Engineer: The target is the probable transcription termination protein NusA from Archaea: MVRLKLDQETLGLSLLMERISGVRVKDCFRDEDVLYFVVSPGYLGKAIGKGGANIKKIQTELGKKIRIIEFRDNMIDFVKNVIYPLKVAEVVEEENIVYIKDPNKKTKSLLIGRDGKNLKLINRAVKRFFSVDDVKVI

The starting nanobody, numbered sequentially along its chain, is: EVQLVESGGGLVQPGGSLTLSCAASGFTFSDYHMAWYRQAPGKKRELVAFITLHGLPAYMDSVKGRFTISRDNAKNSVYLQMNSLRAEDTAVYYCAALKRLGSTLSWGQGTLVTVSS

This is the structural model for those sequences.
């Protein structure tokens, strides 16, 4: 499993995460006021810690919110992890575009977010690992 | 004006020890993470050690067990204790002040460490 090249500015944050949780960080990136860590399959629970102890300690040390996303080699499964805890009817790929499908208008609105910001985040997270042209909500 | 001033670099033999210091001014020191980076000739600047605003340190594998980062908020200073030095530790060492999400507020001018027989 190949660790993505970490930005030197986020590498220190990744080392902190690893020290607190014992889990190697696959990727670390920022979006607004939130820091995202991507961990290898099977390590999400360890990264969070019992009762959220690890995630709480990391947030205290950084003074910022974090999210931990479990990497999956299957792109569709990874998209589902990125949008967690939202549940959708279907995620499919057609012609190098990922479609997140749900008939519920509220669910689609949450996936897109104000000014499309959530969909932009989903696209950025997925494109860091997979060669895909776009992620769309329908 | 934000300033970071490194000191303590010099020539040392392999296996030796050296303490780097970085004095900070012009910002609220206790609100920032601090780090040491180094740049060997012809190479990219790389992280060495990181310490949170609350004093929790973390290290790159290449220096773990040999280097210790610490900070003193009362003196607005960060330190790097370097033990068991090796030729590959030869570099210009830079102190950096980091925002909470990791972006750089400021860099120091650097202090040269040369490890040579």
């Amino acid at each position: 499993m190949v660790r993505l090249k970490l930005d030197q500015e986020t590498l220190g944050l990744s080392l902190l995460m690893e020290r607190i949780s014992g889990v190697r960080v696959k990727d670390c990136f920022r979006d607004e006021d939130v820091l995202y860590f991507v961990v290898s399959p099977g390590y999400l629970g360890k990264a969070i810690g019992k009762g959220g102890a690890n995630i709480k300690k990391i947030q205290t040390e950084l003074g910022k919110k974090i999210r931990i996303i479990e990497f999956r080699d299957n792109m569709i499964d990874f998209v589902k992890n990125v949008i967690y805890p939202l549940k959708v009817a279907e995620v499919v790929e057609e012609e190098n575009i990922v479609y997140i499908k749900d008939p519920n208008k509220k669910t689609k609105s949450l996936l897109i977010g104000r000014d499309g910001k959530n969909l932009k985040l989903i696209n950025r997270a997925v494109k860091r690992f997979f060669s895909v042209d776009d992620v769309k909500v329908i | 004006e934000v300033q970071l001033v490194e000191s303590g670099g010099g020539l040392v033999q392999p296996g030796g020890s050296l303490t780097l210091s970085c004095a900070a001014s012009g910002f609220t020191f206790s609100d920032y993470h601090m780090a040491w980076y180094r740049q060997a000739p012809g190479k990219k600047r790389e992280l060495v050690a990181f310490i949170t605003l609350h004093g929790l340190p973390a290290y790159m594998d290449s220096v773990k067990g040999r280097f210790t980062i610490s900070r003193d908020n009362a003196k607005n200073s960060v330190y790097l204790q370097m033990n068991s030095l090796r030729a590959e530790d030869t570099a210009v060492y830079y102190c950096a002040a980091l925002k909470r999400l990791g972006s750089t507020l400021s860099w120091g001018q650097g202090t040269l460490v040369t490890v040579s027989s």

Analyst: All structures and binding effects here are predicted by computation, not measured in a laboratory.

Engineer: Round 1 makes L53S and S103R in the binder. L53 only grazes target E61, and S103 grazes target E9 and R30. What happens?

Analyst: Predicted affinity is about the same, so the starting design remains the reference. S53 still grazes E61, while R103 rests against target R30, where repulsion between positive charges may offset the added packing.

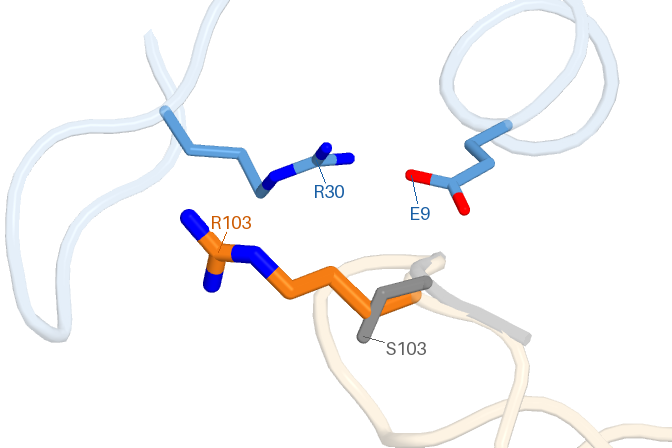
S103R beside target E9 and R30, with the old side chain gray, the new one orange and target residues blue. Dashes in these pictures mark polar contacts in a single prediction; the text counts only contacts that most of the models share.

Engineer: Round 2 tries H54L in CDR2. The histidine hydrogen-bonds to the backbone of target T60 and lies against target E61.

Analyst: The modelled interface deteriorates sharply, and no reliable pose emerges. Leucine cannot donate a side-chain hydrogen bond and probably suits this polar, acidic spot poorly.

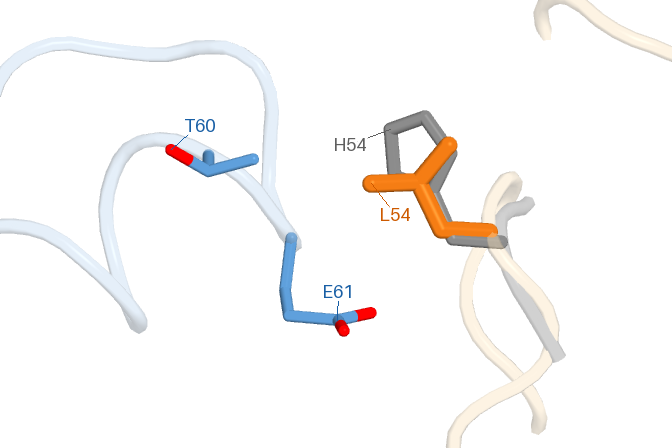
H54L with target T60 and E61.

Engineer: Round 3 pairs H33F in CDR1 with P57W in CDR2. H33 contacts target L62, while P57 touches target R19 and makes a backbone hydrogen bond to it.

Analyst: Predicted affinity is much lower. F33 leaves L62, W57 touches R19 without the bond, and binder M60 loses target L11 and L15. Either larger ring could be unseating the binder.

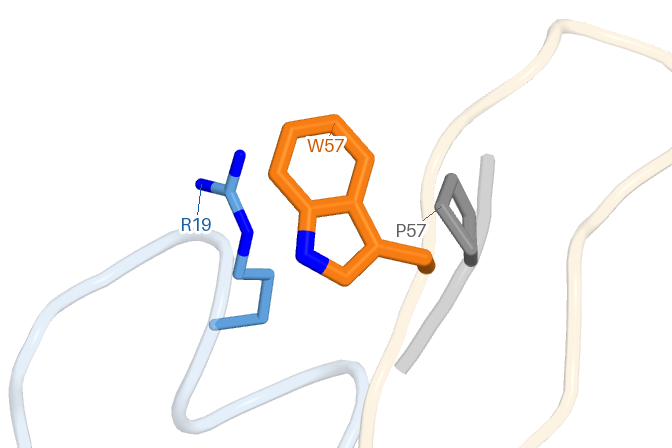
P57W with target R19.

Engineer: What about T52F and L101D in round 4? T52 touches target L16 and hydrogen-bonds to target E61. L101, in CDR3, contacts target R30, D33 and K64, with a backbone bond to R30.

Analyst: The pair is far inferior by the score, and the binder cannot be placed with confidence. Phenylalanine may crowd the threonine's site, but this round cannot separate the changes.

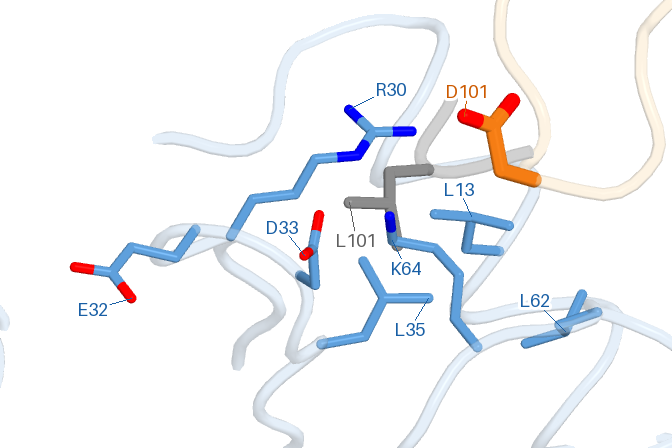
L101D among target residues including R30, D33 and K64.

Engineer: Round 5 combines R100K and S103R in CDR3. R100 lies against target K64, and S103 skims target E9 and R30.

Analyst: The modelled interface improves, making this the reference. K100 reaches target G63 as well as K64, and R103 meets R30. Binder T52 and L101 gain packing with target E61 and L35, respectively. S103R brought no gain alongside L53S, so a better fit of the slimmer lysine is plausible, though neither change is tested alone.

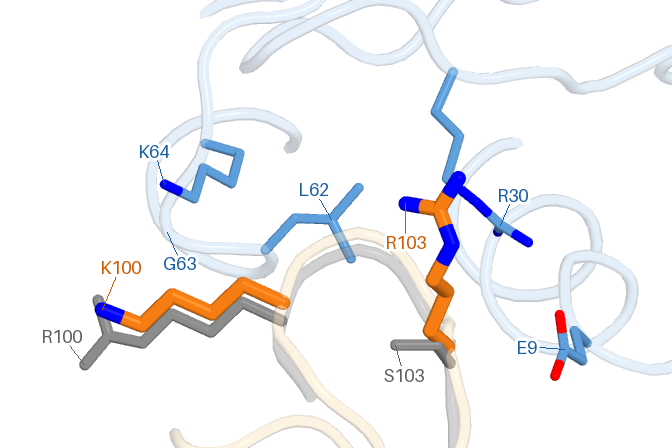
R100K and S103R with target E9, R30, L62, G63 and K64.

Engineer: Round 6 makes H54K, replacing the histidine that bonds to target T60 and touches target E61.

Analyst: Predicted affinity is higher, and K54 joins the reference. It gives up the T60 bond but stays against E61. A positive charge near that glutamate probably supplies what leucine could not.

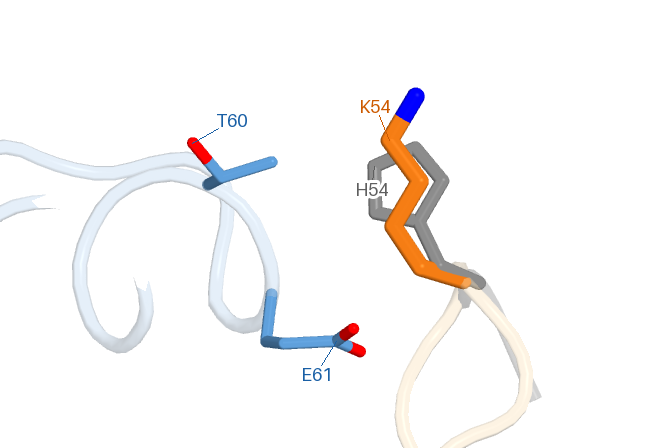
H54K with target T60 and E61.

Engineer: In round 7, G102R replaces a CDR3 glycine that has only faint contact with target E9 and L13. How does it fare?

Analyst: It is far inferior by the score. There is no dependable pose to explain why, although the loop may need glycine's small size or flexibility.

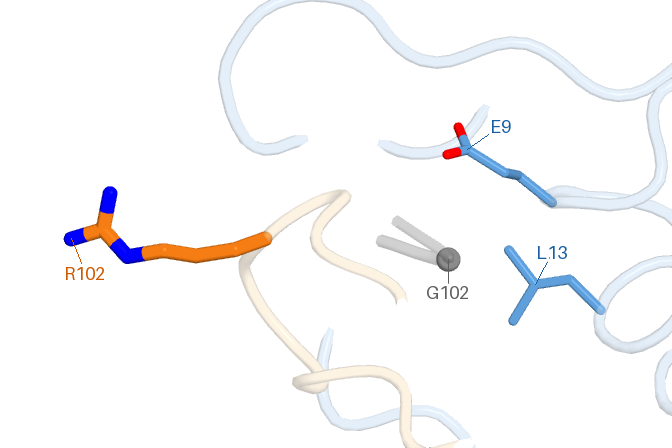
G102R laid onto the earlier design's pose, with target E9 and L13.

Engineer: Round 8 brings L56Y and L101H. L56 sits against target L16, R19, I20 and E61, and L101 against target R30, D33, L35 and K64.

Analyst: The modelled interface deteriorates. Y56 adds target K57, but H101 keeps only its R30 contacts, and binder P57 and R103 lose packing too. Those losses may outweigh the tyrosine's reach, though either change could be responsible.

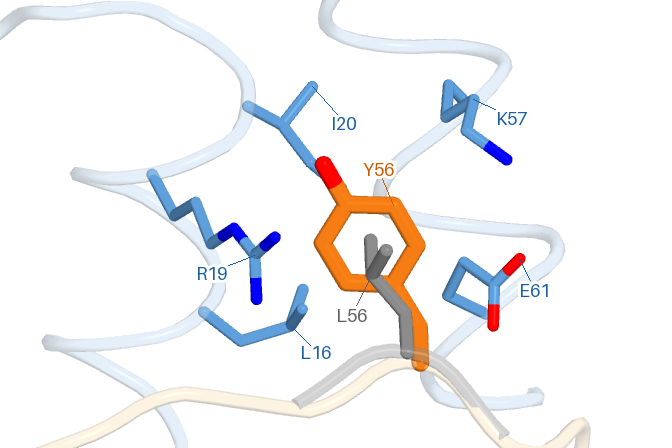
L56Y with target L16, R19, I20, K57 and E61.

Engineer: Round 9 tries P57G and T104I. P57 has its packing and backbone bond with target R19, while T104 in CDR3 now only brushes target E9.

Analyst: This pair is superior by the score and enters the reference. G57 keeps the R19 bond, and I104 both packs against E9 and bonds to it through the backbone. Binder F50 gains target L62, and a backbone bond to target Q8 passes from binder L47 to R45. A more flexible CDR2, the added CDR3 packing, or both may help.

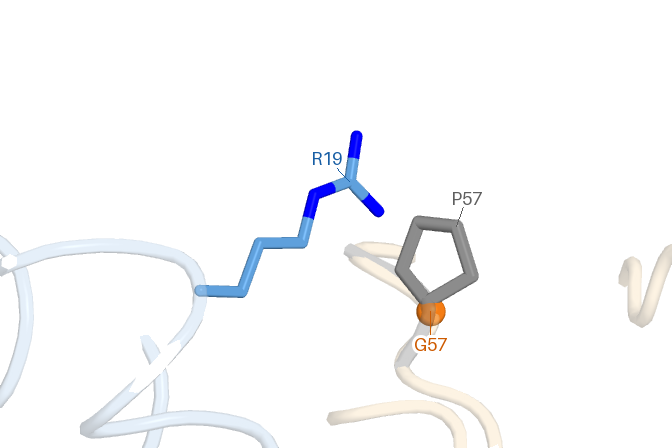
P57G with target R19.

Engineer: Round 10 makes H33Y and G57E. H33 now both touches target L62 and bonds to its backbone, and G57 bonds to target R19.

Analyst: Predicted affinity is far lower. E57 keeps the backbone bond, but Y33 scarcely reaches L62, and binder Y37 loses its bond to target Q8. As with phenylalanine, a larger ring may not fit where histidine does, though both cases include a second change.

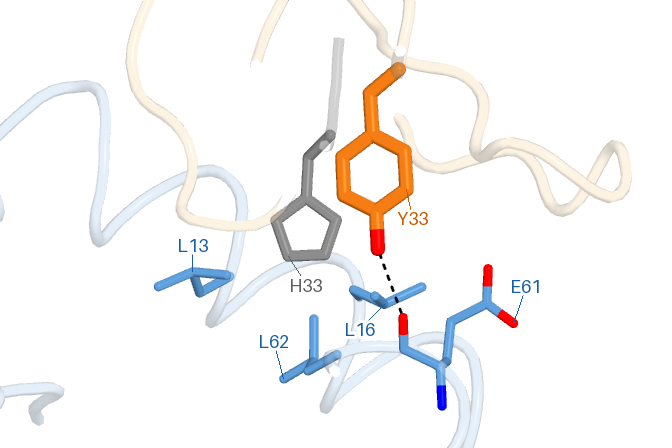
H33Y with target L13, L16, E61 and L62.

Engineer: And L101W in round 11? The leucine contacts target D33, L35 and K64, with its backbone bonded to target R30.

Analyst: The modelled interface deteriorates greatly. Tryptophan touches R30, L35 and K64 but loses D33 and the backbone bond. Its bulk probably pushes the loop out of bonding position.

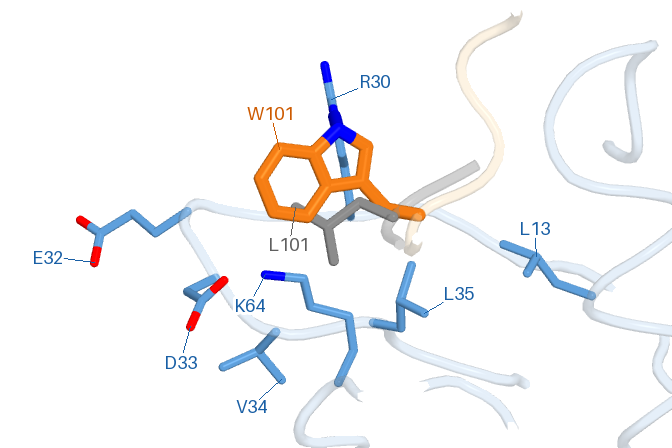
L101W among target residues including R30, D33, L35 and K64.

Engineer: Round 12 pairs K54Y with A58L in CDR2. K54 rests on target T60 and E61, and A58 on target L15.

Analyst: The result is inferior by the score. Y54 retains only E61. L58 adds target L16 and R19, but binder F50 loses target L16 and L62, and binder H33 loses its bond. Lost charge or crowding against the helix could each explain it.

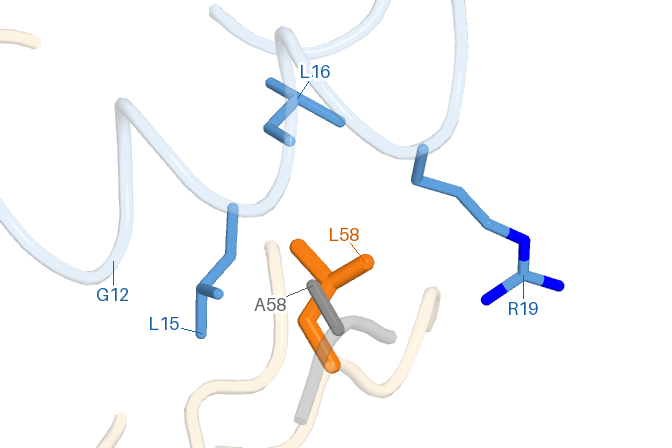
A58L with target G12, L15, L16 and R19.

Engineer: Round 13 tries T52Y and G55R. T52 packs against target L16 and E61 and bonds to the latter, which G55 only skims.

Analyst: Predicted affinity is much lower. Y52 bonds to the backbone of target G12 and L16 but no longer to E61, and R55 adds little. Binder F50 loses target L13 and L16, suggesting that the tyrosine gains contacts at its neighbor's expense, though its effect is not isolated.

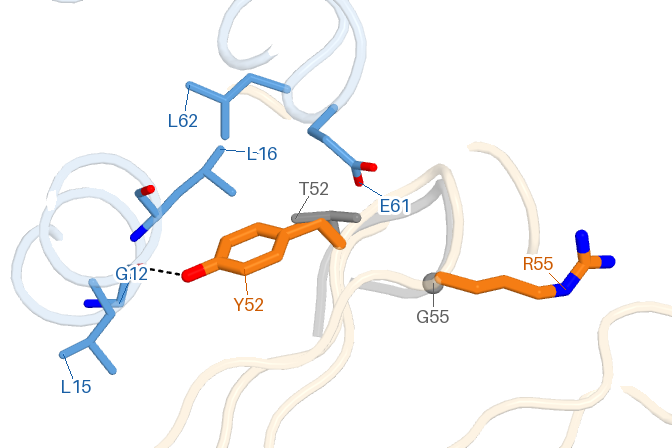
T52Y and G55R with target G12, L15, L16, E61 and L62.

Engineer: Round 14 takes G57E alone, at the glycine whose backbone bonds to target R19.

Analyst: The modelled interface deteriorates. The bond survives, but glutamate forms no salt bridge with R19, and binder F50 loses target L16 and L62. Glycine may let the loop settle better. The larger drop in round 10 suggests that H33Y carried its own cost.

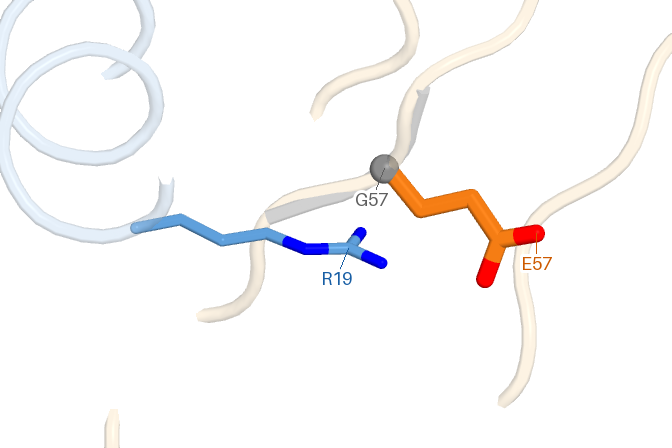
G57E with target R19.

Engineer: What does K100F do in round 15? The lysine lies along target G63 and K64.

Analyst: It is far inferior by the score. Phenylalanine hardly reaches K64, and binder F50 again loses target L16 and L62. A flexible, polar chain seems to follow this target loop better than a rigid ring.

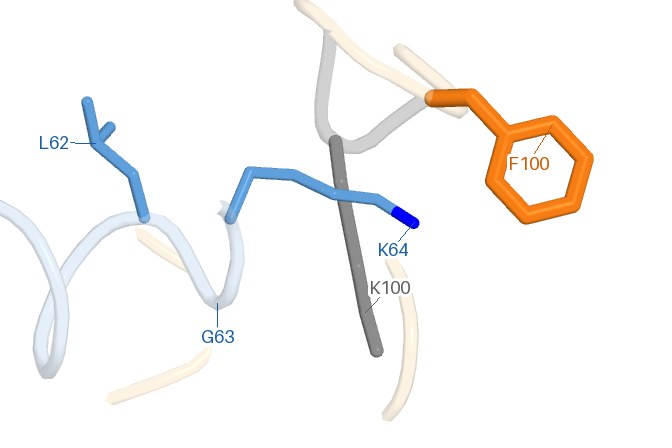
K100F with target L62, G63 and K64.

Engineer: Round 16 combines L53S and L101D. L53 grazes target E61 and L62. L101 contacts target D33, L35 and K64 and bonds to target R30.

Analyst: Predicted affinity is essentially unchanged, and the reference stays. S53 has no lasting contact. D101 gives up the leucine's packing but lies against R30 and keeps the backbone bond, with opposite charges perhaps compensating. That tolerance points toward T52F as the likelier problem in round 4.

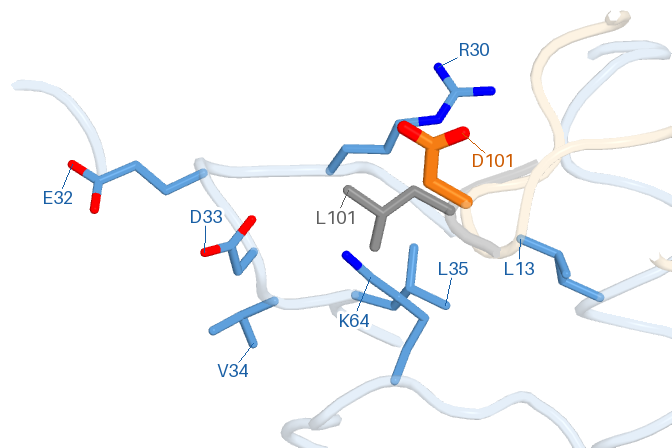
L101D among target residues including R30, D33, L35 and K64.

Engineer: Round 17 makes L53N and G57Q, at the leucine skimming target E61 and L62 and the glycine bonded to target R19.

Analyst: Predicted affinity is lower. N53 grazes E61 and Q57 adds a hydrogen bond to R19, but binder H33 loses target L62 and binder F50 loses target L16. The new bond apparently does not repay those losses.

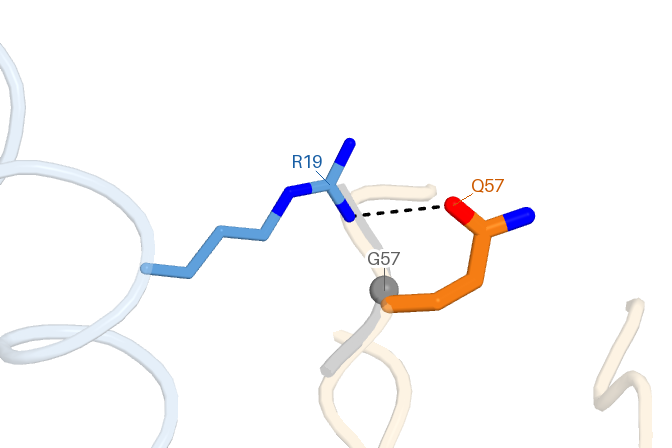
G57Q with target R19.

Engineer: Round 18 tries L101F and I104T. L101 packs with target D33, L35 and K64 and bonds to target R30, while I104 packs with and bonds to target E9.

Analyst: The modelled interface deteriorates. F101 spreads onto target R30 and V34 but lacks the backbone bond, T104 makes no stable contact, and binder Y37 loses its bond to target Q8. Wider contact seems a poor substitute for these anchors, though the changes cannot be separated.

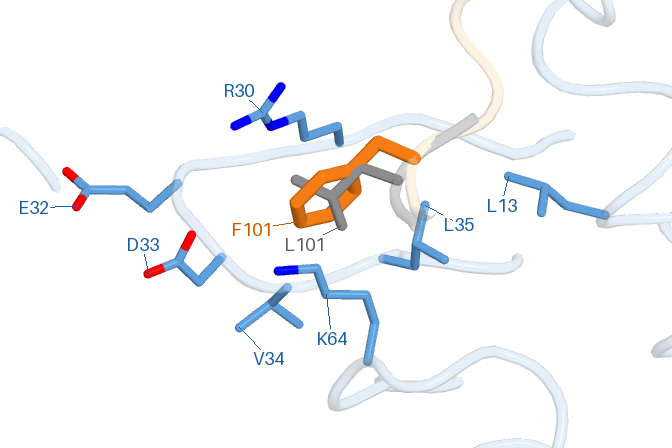
L101F among target residues including R30, D33, V34, L35 and K64.

Engineer: Which design comes out best overall?

Analyst: The reference from round 9, carrying H54K, P57G, R100K, S103R and T104I. Its predicted affinity is far higher than the starting design's, and its interface is modelled with confidence. Its sequence is: EVQLVESGGGLVQPGGSLTLSCAASGFTFSDYHMAWYRQAPGKKRELVAFITLKGLGAYMDSVKGRFTISRDNAKNSVYLQMNSLRAEDTAVYYCAALKKLGRILSWGQGTLVTVSS

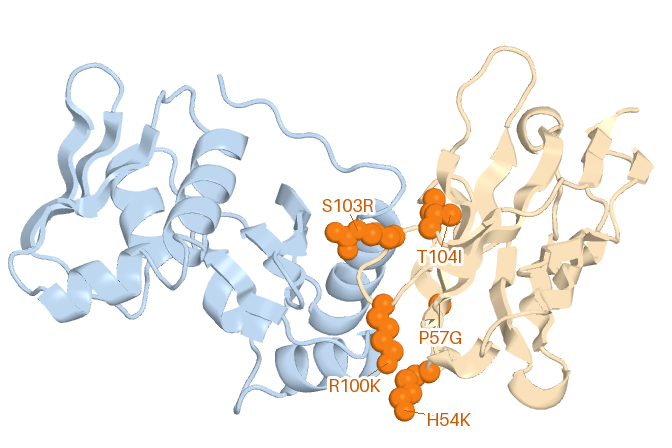
The final complex, with the target pale blue, the binder pale orange and side chains that differ from the start as orange spheres.

Engineer: So what does this target want from a binder?

Analyst: The predictions favor hydrophobic cover over the target's helical surface from L11 to I20, supplied by binder L47, F50, L56, A58 and M60. Around target T60, E61 and L62, they favor polar binder residues: histidine at 33, a small hydrogen-bonding threonine at 52 and a positive lysine at 54. Glycine suits binder position 57, whose backbone holds target R19, while position 53 appears to contribute little. Binder Y37 and R45 secure target Q8.

In CDR3, they favor a flexible lysine at 100, glycine at 102 and isoleucine at 104 against target E9. Position 101 does best with a modest side chain that preserves the backbone bond to target R30, and arginine is accommodated at 103 without a demonstrated benefit of its own.

They disfavor leucine at binder position 54, glutamate at 57, phenylalanine at 100, tryptophan at 101 and arginine at 102. Larger rings at 33 and 52 also look unfavorable, though only paired changes test them. Added contacts tend not to pay in these models when they loosen binder H33 or F50 or cost the CDR3 backbone its hydrogen bond to target R30.